# Side-chain swaps in a minibinder for 4-oxalocrotonate tautomerase

The target is bacterial 4-oxalocrotonate tautomerase.

Target sequence: MPTTLVEVRRQYSQAEEVGIIDAVHDALVSAFEIPVEDRNVRLIVHEPHRFACSPRHTLPEFYTLVSVDCFAGRSVRAKRKLYTEIVDRLAPFGIPRDHVTINLRESPTENWGYAGGKAACDMDLGFDVNV

Starting binder sequence: MSDLEILLKEIEKIAKEQGKEEDFKKLREYLEKNPEFQKKLEKALETGKAFDLIMVLIEEKDKISDKLYAFFGMMIYQVNYQEGGIKNFLEKNR

The predicted pose of the binder on its target:
């Protein structure tokens, strides 16, 4: 059950915004093997003066931060695949591959409440967390 | 007309609207020079999912120019968005 926030420094068109959300969702489906319907990606646009990035970025308006919260237990191989796929799938939107920062935050299932306020550790999740 | 040609006609239309005719010409030239890539796209279109088309494009990333990668990828996402899915688009235009 990943939940993901994408933060950007420019206003994309509506088609691009949906595509960015799809790109990140699709990377999670591919790398973490989550159900295709488990779509929990949101996008926030910042004014550039509110979202600083390193001056090393040659196209700073395209700097992109992807924060993924997920259950603990994914392999390092799955994580590496996720990072590569996010970068490759965001490239069509003009985002240089080296302008993407990905922060993966794992926590145990007892730290997740959903399905009417139930702890995830008390539920049948319906998919394999340990991929 | 193949499903790929149906898709490329819509991409051409969008490219003309956006002043990107030269990018479309380069896409056509790349496909003509790279028949294996073209065949992979034709196979991916059998599912009608943008996901599968983008995977074929990712597999080509080290052969295709960055500019053409971005153009084609963006066009796939654009058609998928405006048509409510590649499958729906193809079914409507066959």
């Amino acid at each position: 059950m990943p939940t993901t926030l994408v933060e950007v420094r420019r206003q994309y068109s509506q088609a691009e915004e949906v595509g960015i959300i799809d790109a990140v969702h699709d990377a999670l489906v591919s790398a973490f093997e989550i159900p295709v319907e488990d779509r929990n990606v949101r996008l926030i646009v910042h004014e550039p003066h509110r979202f600083a990035c390193s001056p090393r970025h040659t196209l700073p308006e395209f700097y992109t931060l992807v924060s993924v919260d997920c259950f603990a237990g994914r392999s390092v191989r799955a994580k590496r695949k996720l990072y590569t796929e996010i970068v490759d799938r965001l490239a069509p939107f003009g985002i240089p591959r080296d302008h993407v920062t990905i922060n993966l935050r794992e926590s145990p299932t007892e730290n997740w409440g959903y399905a009417g306020g139930k702890a995830a550790c008390d539920m049948d999740l319906g998919f394999d967390v340990n991929v | 007309m193949s499903d790929l040609e149906i898709l490329l006609k819509e991409i051409e239309k969008i490219a003309k609207e956006q002043g990107k005719e030269e990018d479309f010409k380069k896409l056509r030239e790349y496909l003509e020079k790279n028949p294996e890539f073209q065949k992979k796209l034709e196979k991916a279109l059998e599912t009608g999912k943008a996901f599968d088309l983008i995977m074929v494009l990712i597999e080509e990333k080290d052969k295709i120019s960055d500019k053409l990668y971005a153009f084609f990828g963006m066009m796939i996402y654009q058609v998928n968005y405006q048509e409510g899915g590649i499958k729906n688009f193809l079914e409507k235009n066959r």

All structures and outcomes here are computed rather than measured, so real binding may differ.

## K to V at position 26, Y to K at position 81

The first candidate changes two binder residues. K26, on helix 2, has no steady contact with the target. Y81, on helix 5, hydrogen-bonds to the target's Q14 and lies against Q14, A15 and V18.

The candidate ranks far below its parent, the starting design, and cannot be placed reliably on the target. Losing the ring is the likelier cause, although the pair does not separate the two effects.

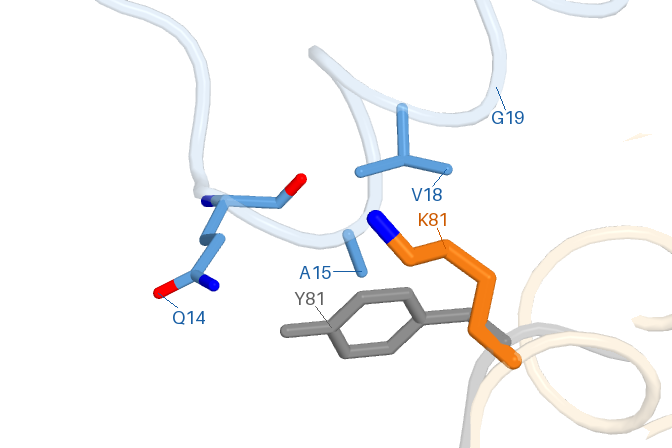
Y to K at position 81, overlaid on the parent's pose, with the old side chain gray, the new one orange and target residues Q14, A15, V18 and G19 blue. Each close-up shows one of several predicted models, with close polar atoms joined by dashes; the description keeps to bonds found in a majority of the models.

## M to I at position 74

The binder's M74, on helix 5, touches the target's E16 and F93. With isoleucine, predicted affinity falls sharply and the binding mode becomes uncertain. Both residues are hydrophobic, but isoleucine is shorter and branches near the backbone, so it may lack the necessary reach.

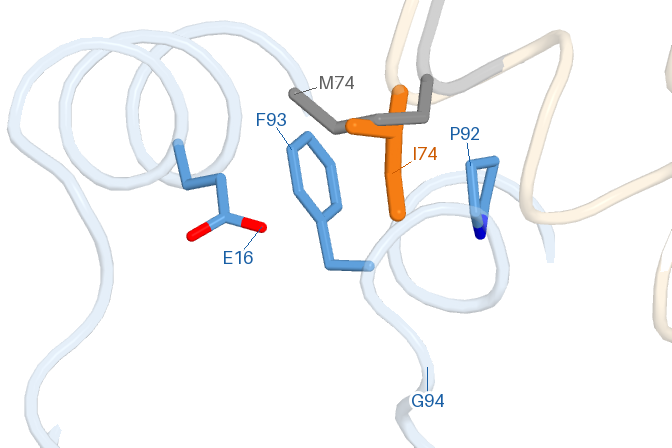
M to I at position 74, beside target residues E16, P92 and F93.

## Y to I at position 77, Y to S at position 81

The binder's Y77 covers the target's G19, P92 and F93, while Y81, a helical turn away, covers Q14, A15 and V18. Replacing both is predicted to be very harmful, and no dependable complex emerges. Glycine and alanine leave shallow surfaces that broad rings probably cover better than small side chains can.

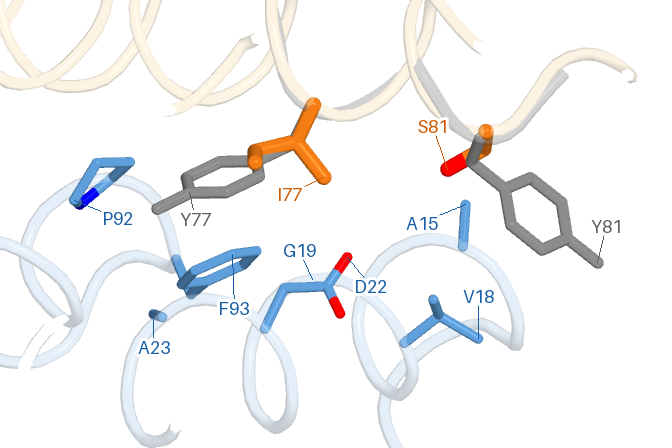
Y to I at position 77 and Y to S at position 81, overlaid on the parent's pose near target residues A15, V18, G19, P92 and F93.

## Y to F at position 69

The binder's Y69 rests on the target's A91 and P92 and hydrogen-bonds to the backbone of D88. Phenylalanine removes only its hydroxyl.

This candidate ranks much lower. The ring still meets A91 and P92, but the hydrogen bond is gone, and the binder's Y77 loses contact with P92. The hydroxyl seems to help position helix 5, since a hydrogen bond constrains geometry more than a nonpolar contact does.

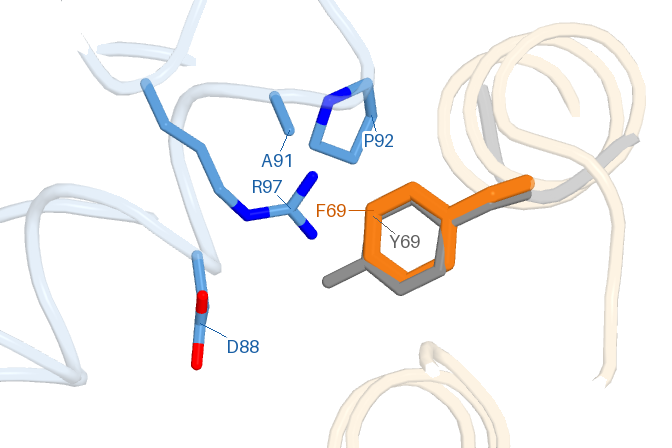
Y to F at position 69, with target residues D88, A91 and P92.

## I to E at position 54

On binder helix 4, I54 leans against the target's R89. Glutamate offers that arginine an opposite charge. Predicted affinity falls steeply, leaving no trustworthy arrangement to inspect. The site may depend on nonpolar contact with the arginine, and a partly buried carboxylate would be costly to strip of water.

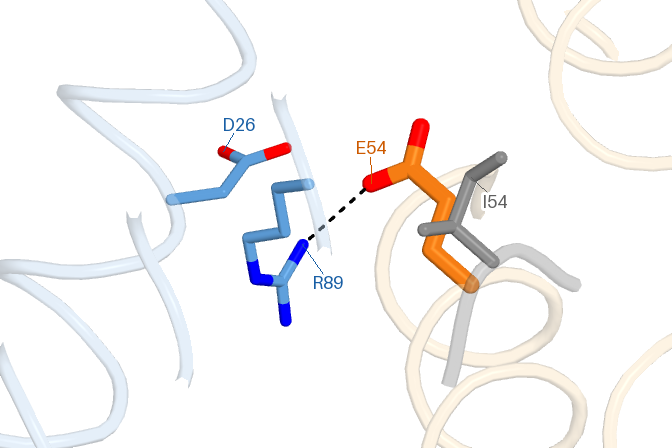
I to E at position 54, near target residues D26 and R89.

## Y to I at position 69

This swap puts an aliphatic side chain where the binder's Y69 meets the target's A91, P92 and D88 backbone. It is predicted to be strongly harmful, and the binder's placement is unresolved. Like phenylalanine, isoleucine cannot supply the hydrogen bond, and it also gives up the ring, which may compound the loss.

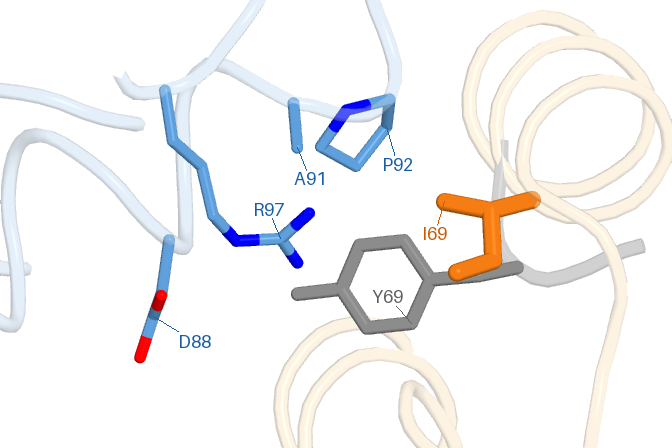
Y to I at position 69, with target residues D88, A91 and P92.

## F to L at position 51

The binder's F51, on helix 4, contacts the target's D26 and S30. The leucine candidate ranks lower than the parent.

L51 retains D26 but no longer reaches S30. Elsewhere, the binder's D66 loses its salt bridge to the target's R97, and the binder's Y81 sits less closely against Q14. A shorter nonpolar residue may cover less of this polar patch while offering nothing in return.

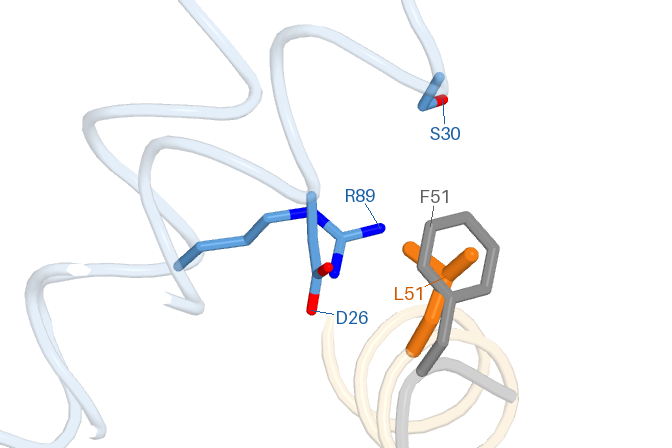
F to L at position 51, beside target residues D26, S30 and R89.

## Q to W at position 78, Y to H at position 81

The binder's Q78 only grazes the target's A15, whereas Y81 engages Q14, A15 and V18. Together, the swaps make predicted affinity fall a long way, and the new contacts cannot be assigned. Tryptophan may crowd the site, or histidine may be too short to reproduce tyrosine's hydrogen bond.

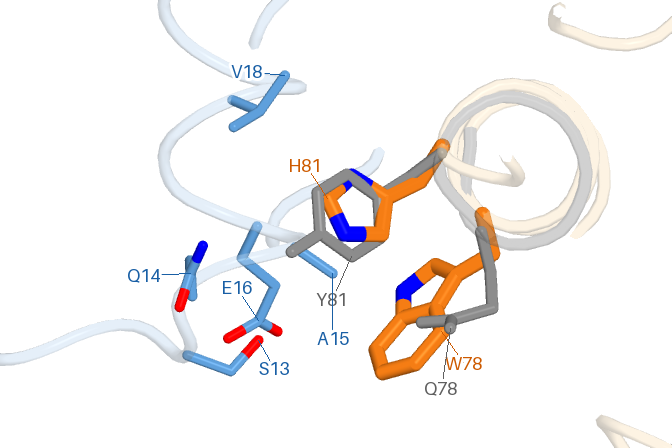
Q to W at position 78 and Y to H at position 81, with target residues Q14, A15, E16 and V18.

## Y to V at position 81

Here the only change is to the binder tyrosine facing the target's Q14, A15 and V18. The candidate ranks far lower, with no well-defined docking geometry. Valine is nonpolar enough for A15 and V18, so the missing features are probably reach, ring surface and a hydroxyl for Q14.

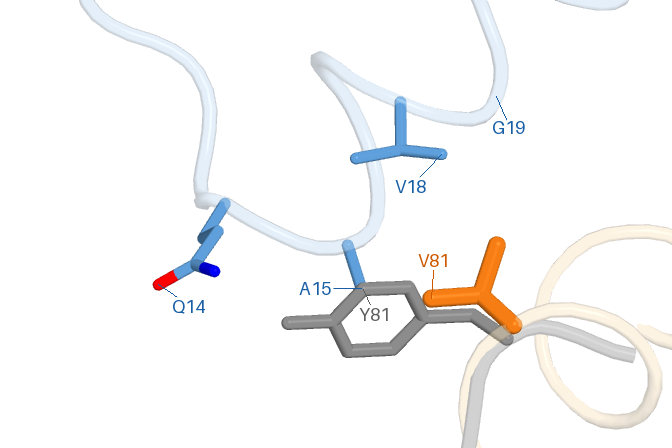
Y to V at position 81, facing target residues Q14, A15 and V18.

## Y to R at position 77

The ring of the binder's Y77 lies across the target's G19, P92 and F93. Arginine is also large and has a flat end. The swap is predicted to be very harmful, and the modelled complex is unreliable. This nonpolar patch likely offers little compensation for burying a charge.

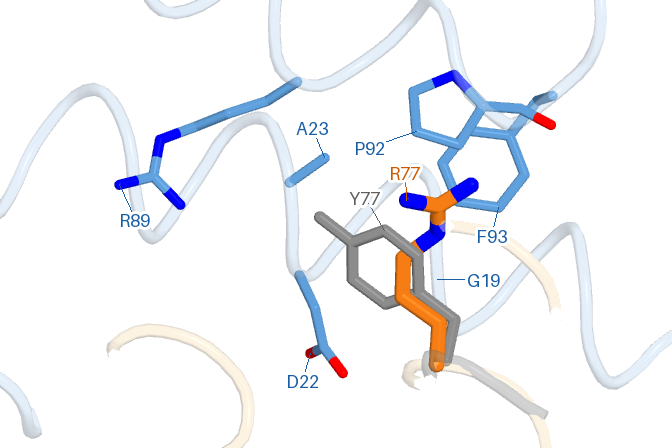
Y to R at position 77, overlaid on the parent's pose near target residues G19, D22, P92 and F93.

## Y to K at position 81

Lysine again replaces the binder tyrosine that meets the target's Q14, A15 and V18, now with the binder's K26 intact. Predicted affinity falls sharply, and no clear binding mode appears. This swap is therefore enough to account for the first candidate's result, presumably because a flexible, charged chain substitutes poorly for the ring and its hydroxyl.

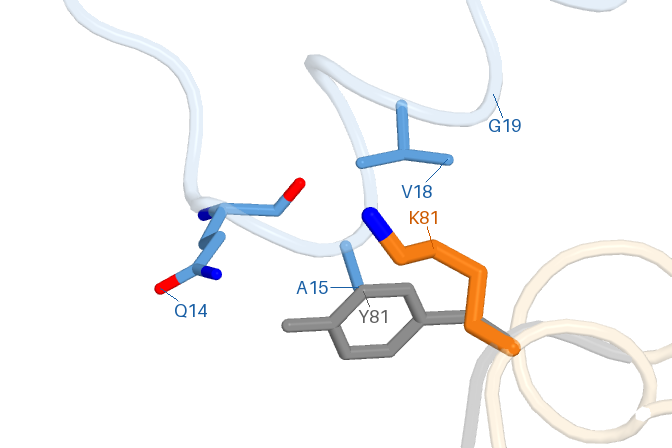
Y to K at position 81, superimposed on the parent's pose beside target residues Q14, A15 and V18.

## K to D at position 61, M to I at position 74

The binder's K61 forms a salt bridge with the target's D88, and its M74 touches E16 and F93. This candidate ranks much lower and has no settled position on the target. Aspartate could repel D88, but isoleucine at position 74 is already predicted to be very harmful alone, so the cost of reversing the charge is unknown.

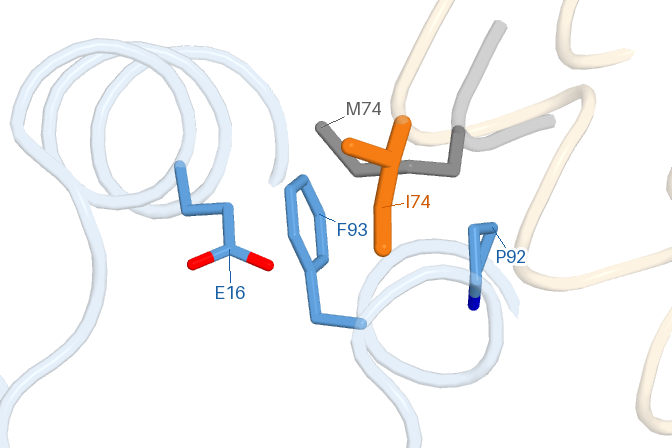
M to I at position 74, with target residues E16, P92 and F93.

## M to D at position 55, N to K at position 80

The parent is still the starting design. Its M55 brushes the target's E85 and R89, and its N80 makes only faint contact with the target's D22.

The pair is predicted to be helpful, and this candidate becomes the parent. D55 forms a salt bridge with R89, despite lying near the like-charged E85, and K80 forms another with D22. Turning marginal contacts into charge pairs plausibly explains the gain, though neither swap can be credited separately.

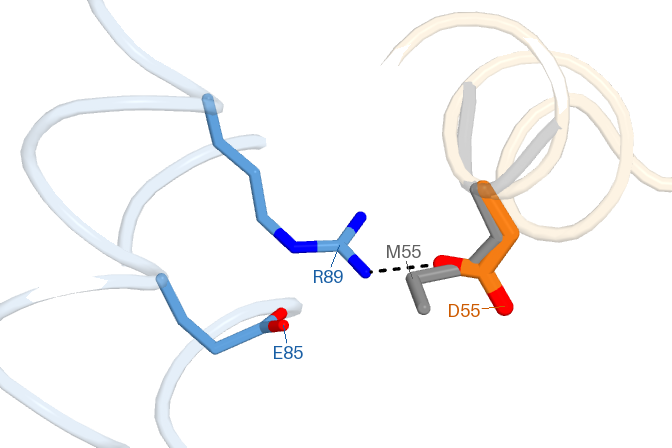
M to D at position 55, beside target residues E85 and R89.

## I to V at position 54, K to Y at position 80

In the new parent, I54 just reaches the target's R89, and K80 pairs with the target's D22. Predicted affinity falls markedly with these swaps, and the interface cannot be modelled with confidence. Tyrosine cannot keep the salt bridge, which may be the main cost, but trimming position 54 could also contribute.

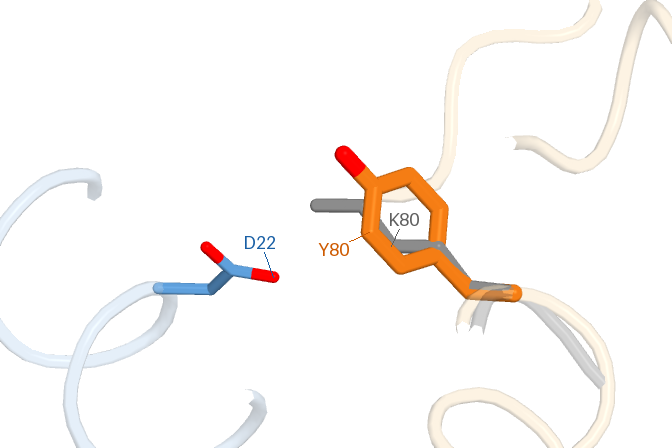
K to Y at position 80, overlaid on the parent's pose near target residue D22.

## Y to W at position 69, Y to Q at position 81

Both binder tyrosines make hydrogen bonds, Y69 to the target's D88 backbone and Y81 to its Q14. The candidate ranks far below the parent and yields no credible placement. Tryptophan and glutamine can donate hydrogen bonds, but their different shapes probably put the donors elsewhere. Either swap could be responsible.

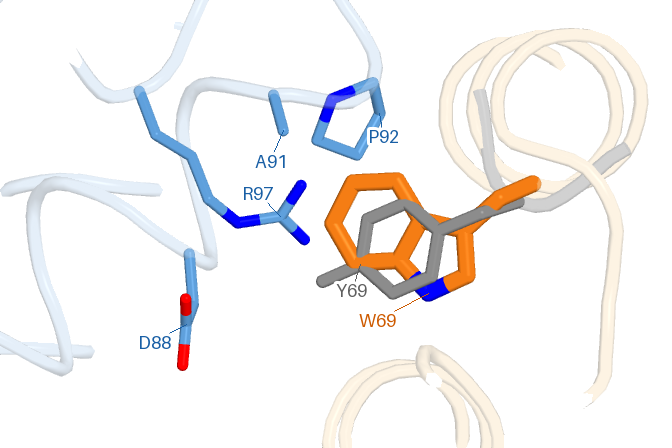
Y to W at position 69, with target residues D88, A91 and P92.

## F to K at position 51

This swap puts a positive charge where the binder's F51 meets the target's D26 and S30. Predicted affinity rises, and the lysine is carried forward with D55 and K80.

K51 lies against D26, although it also approaches the target's positive R89. A long, flexible amine may suit this polar, partly acidic patch better than phenylalanine or leucine. No salt bridge is seen, however, so the contacts do not fully explain the gain.

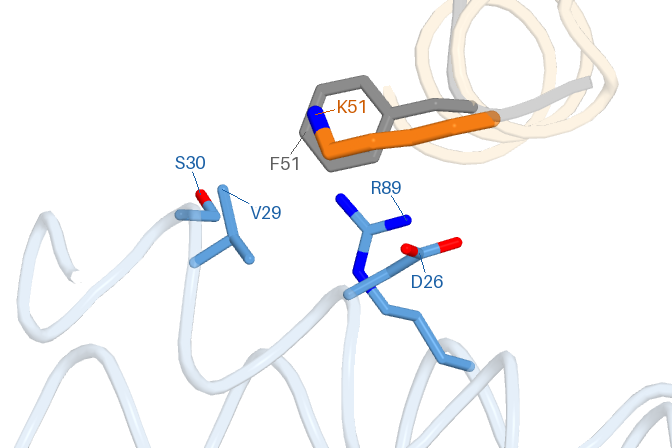
F to K at position 51, among target residues D26, V29, S30 and R89.

## K to R at position 61, K to F at position 80

The binder's K61 and K80 form salt bridges with the target's D88 and D22, respectively. One swap keeps the charge and the other removes it.

The combination is predicted to be highly harmful, leaving the binder's orientation in doubt. As with tyrosine at position 80, losing the partner for D22 is a reasonable explanation, but arginine's bulkier tip at position 61 may matter too.

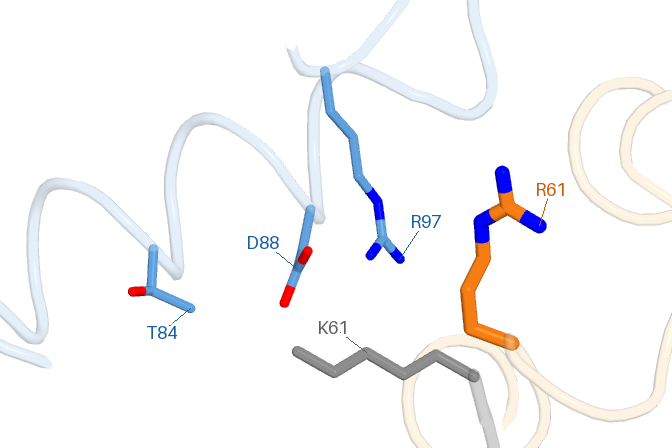
K to R at position 61, near target residues T84, D88 and R97.

## K to A at position 61, Y to F at position 81

The binder's K61 lies along the target's D88 and pairs with its charge, while Y81 hydrogen-bonds to the target's Q14. This candidate ranks much lower.

A61 makes only a glancing contact with the target's R97. F81 still covers Q14, A15 and V18, but without the hydrogen bond. At least one of the two lost polar interactions therefore seems important, even with the ring in place.

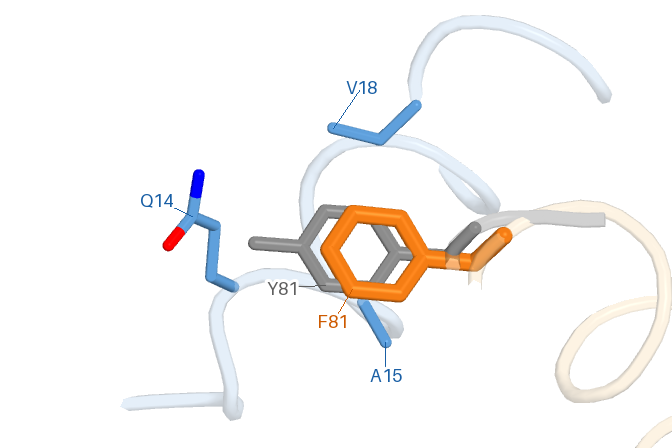
Y to F at position 81, against target residues Q14, A15 and V18.

## M to Y at position 74, Q to M at position 78

The binder's M74 touches the target's E16 and F93, and its Q78 skims A15. The candidate ranks higher, and both swaps are kept.

Y74 retains E16 and F93, adds P92 and hydrogen-bonds to E16, while M78 settles against A15 and E16. The binder's Y77 gains contact with the target's A23, and the binder's A70 loses contact with P92. Fuller packing and the new hydrogen bond probably drive the gain, although each swap's share is unknown.

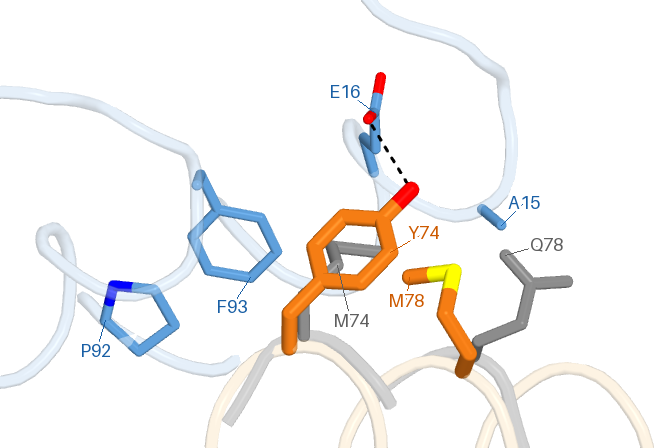
M to Y at position 74 and Q to M at position 78, with target residues A15, E16, P92 and F93.

## The resulting design and what the target favors

The best design carries K51, D55, Y74, M78 and K80. It ranks far higher than the starting design, and its interface is predicted with confidence.

Final binder sequence: MSDLEILLKEIEKIAKEQGKEEDFKKLREYLEKNPEFQKKLEKALETGKAKDLIDVLIEEKDKISDKLYAFFGYMIYMVKYQEGGIKNFLEKNR

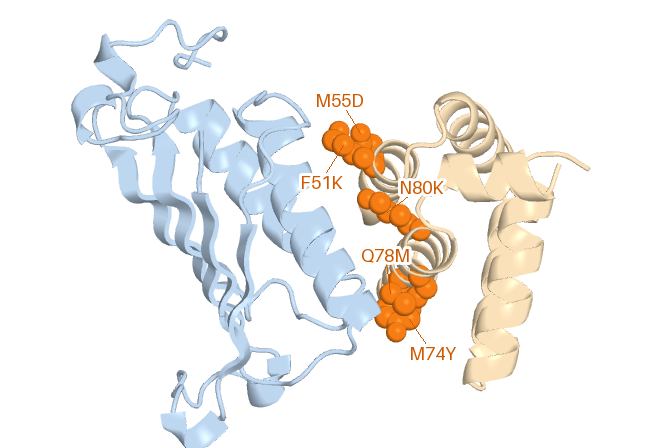
The final complex, with the target pale blue, the binder pale orange and the side chains that differ from the start as orange spheres.

The predictions favor a row of tyrosines on binder helix 5. Y69 rests on the target's A91 and P92 and bonds to the D88 backbone, and it gives the clearest evidence that a hydroxyl matters. Y77 covers the target's G19, A23 and F93, while Y81 covers A15 and V18 and bonds to Q14. Y74 and M78, favored as a pair, supply long side chains that span the target's A15, E16, P92 and F93.

Around this core, the favored binder offers complementary charges: K61 for the target's D88, K80 for D22 and D55 for R89. Their individual contributions are not isolated. The binder's I54 and I58 provide nonpolar contact with the target's R89, and I58 also meets D88. Position 51 does best with lysine among the residues tried, and in the final model it touches the target's D26 and V29 and hydrogen-bonds to S30.

The predictions argue against replacing the binder's original interface tyrosines, placing glutamate at position 54, or using shorter branched residues at positions 51 and 74. Candidates that give up K61 or K80 also rank far lower, though always with a second swap present. Overall, they favor keeping the aromatic core and its hydrogen bonds while building up the lighter contacts around it.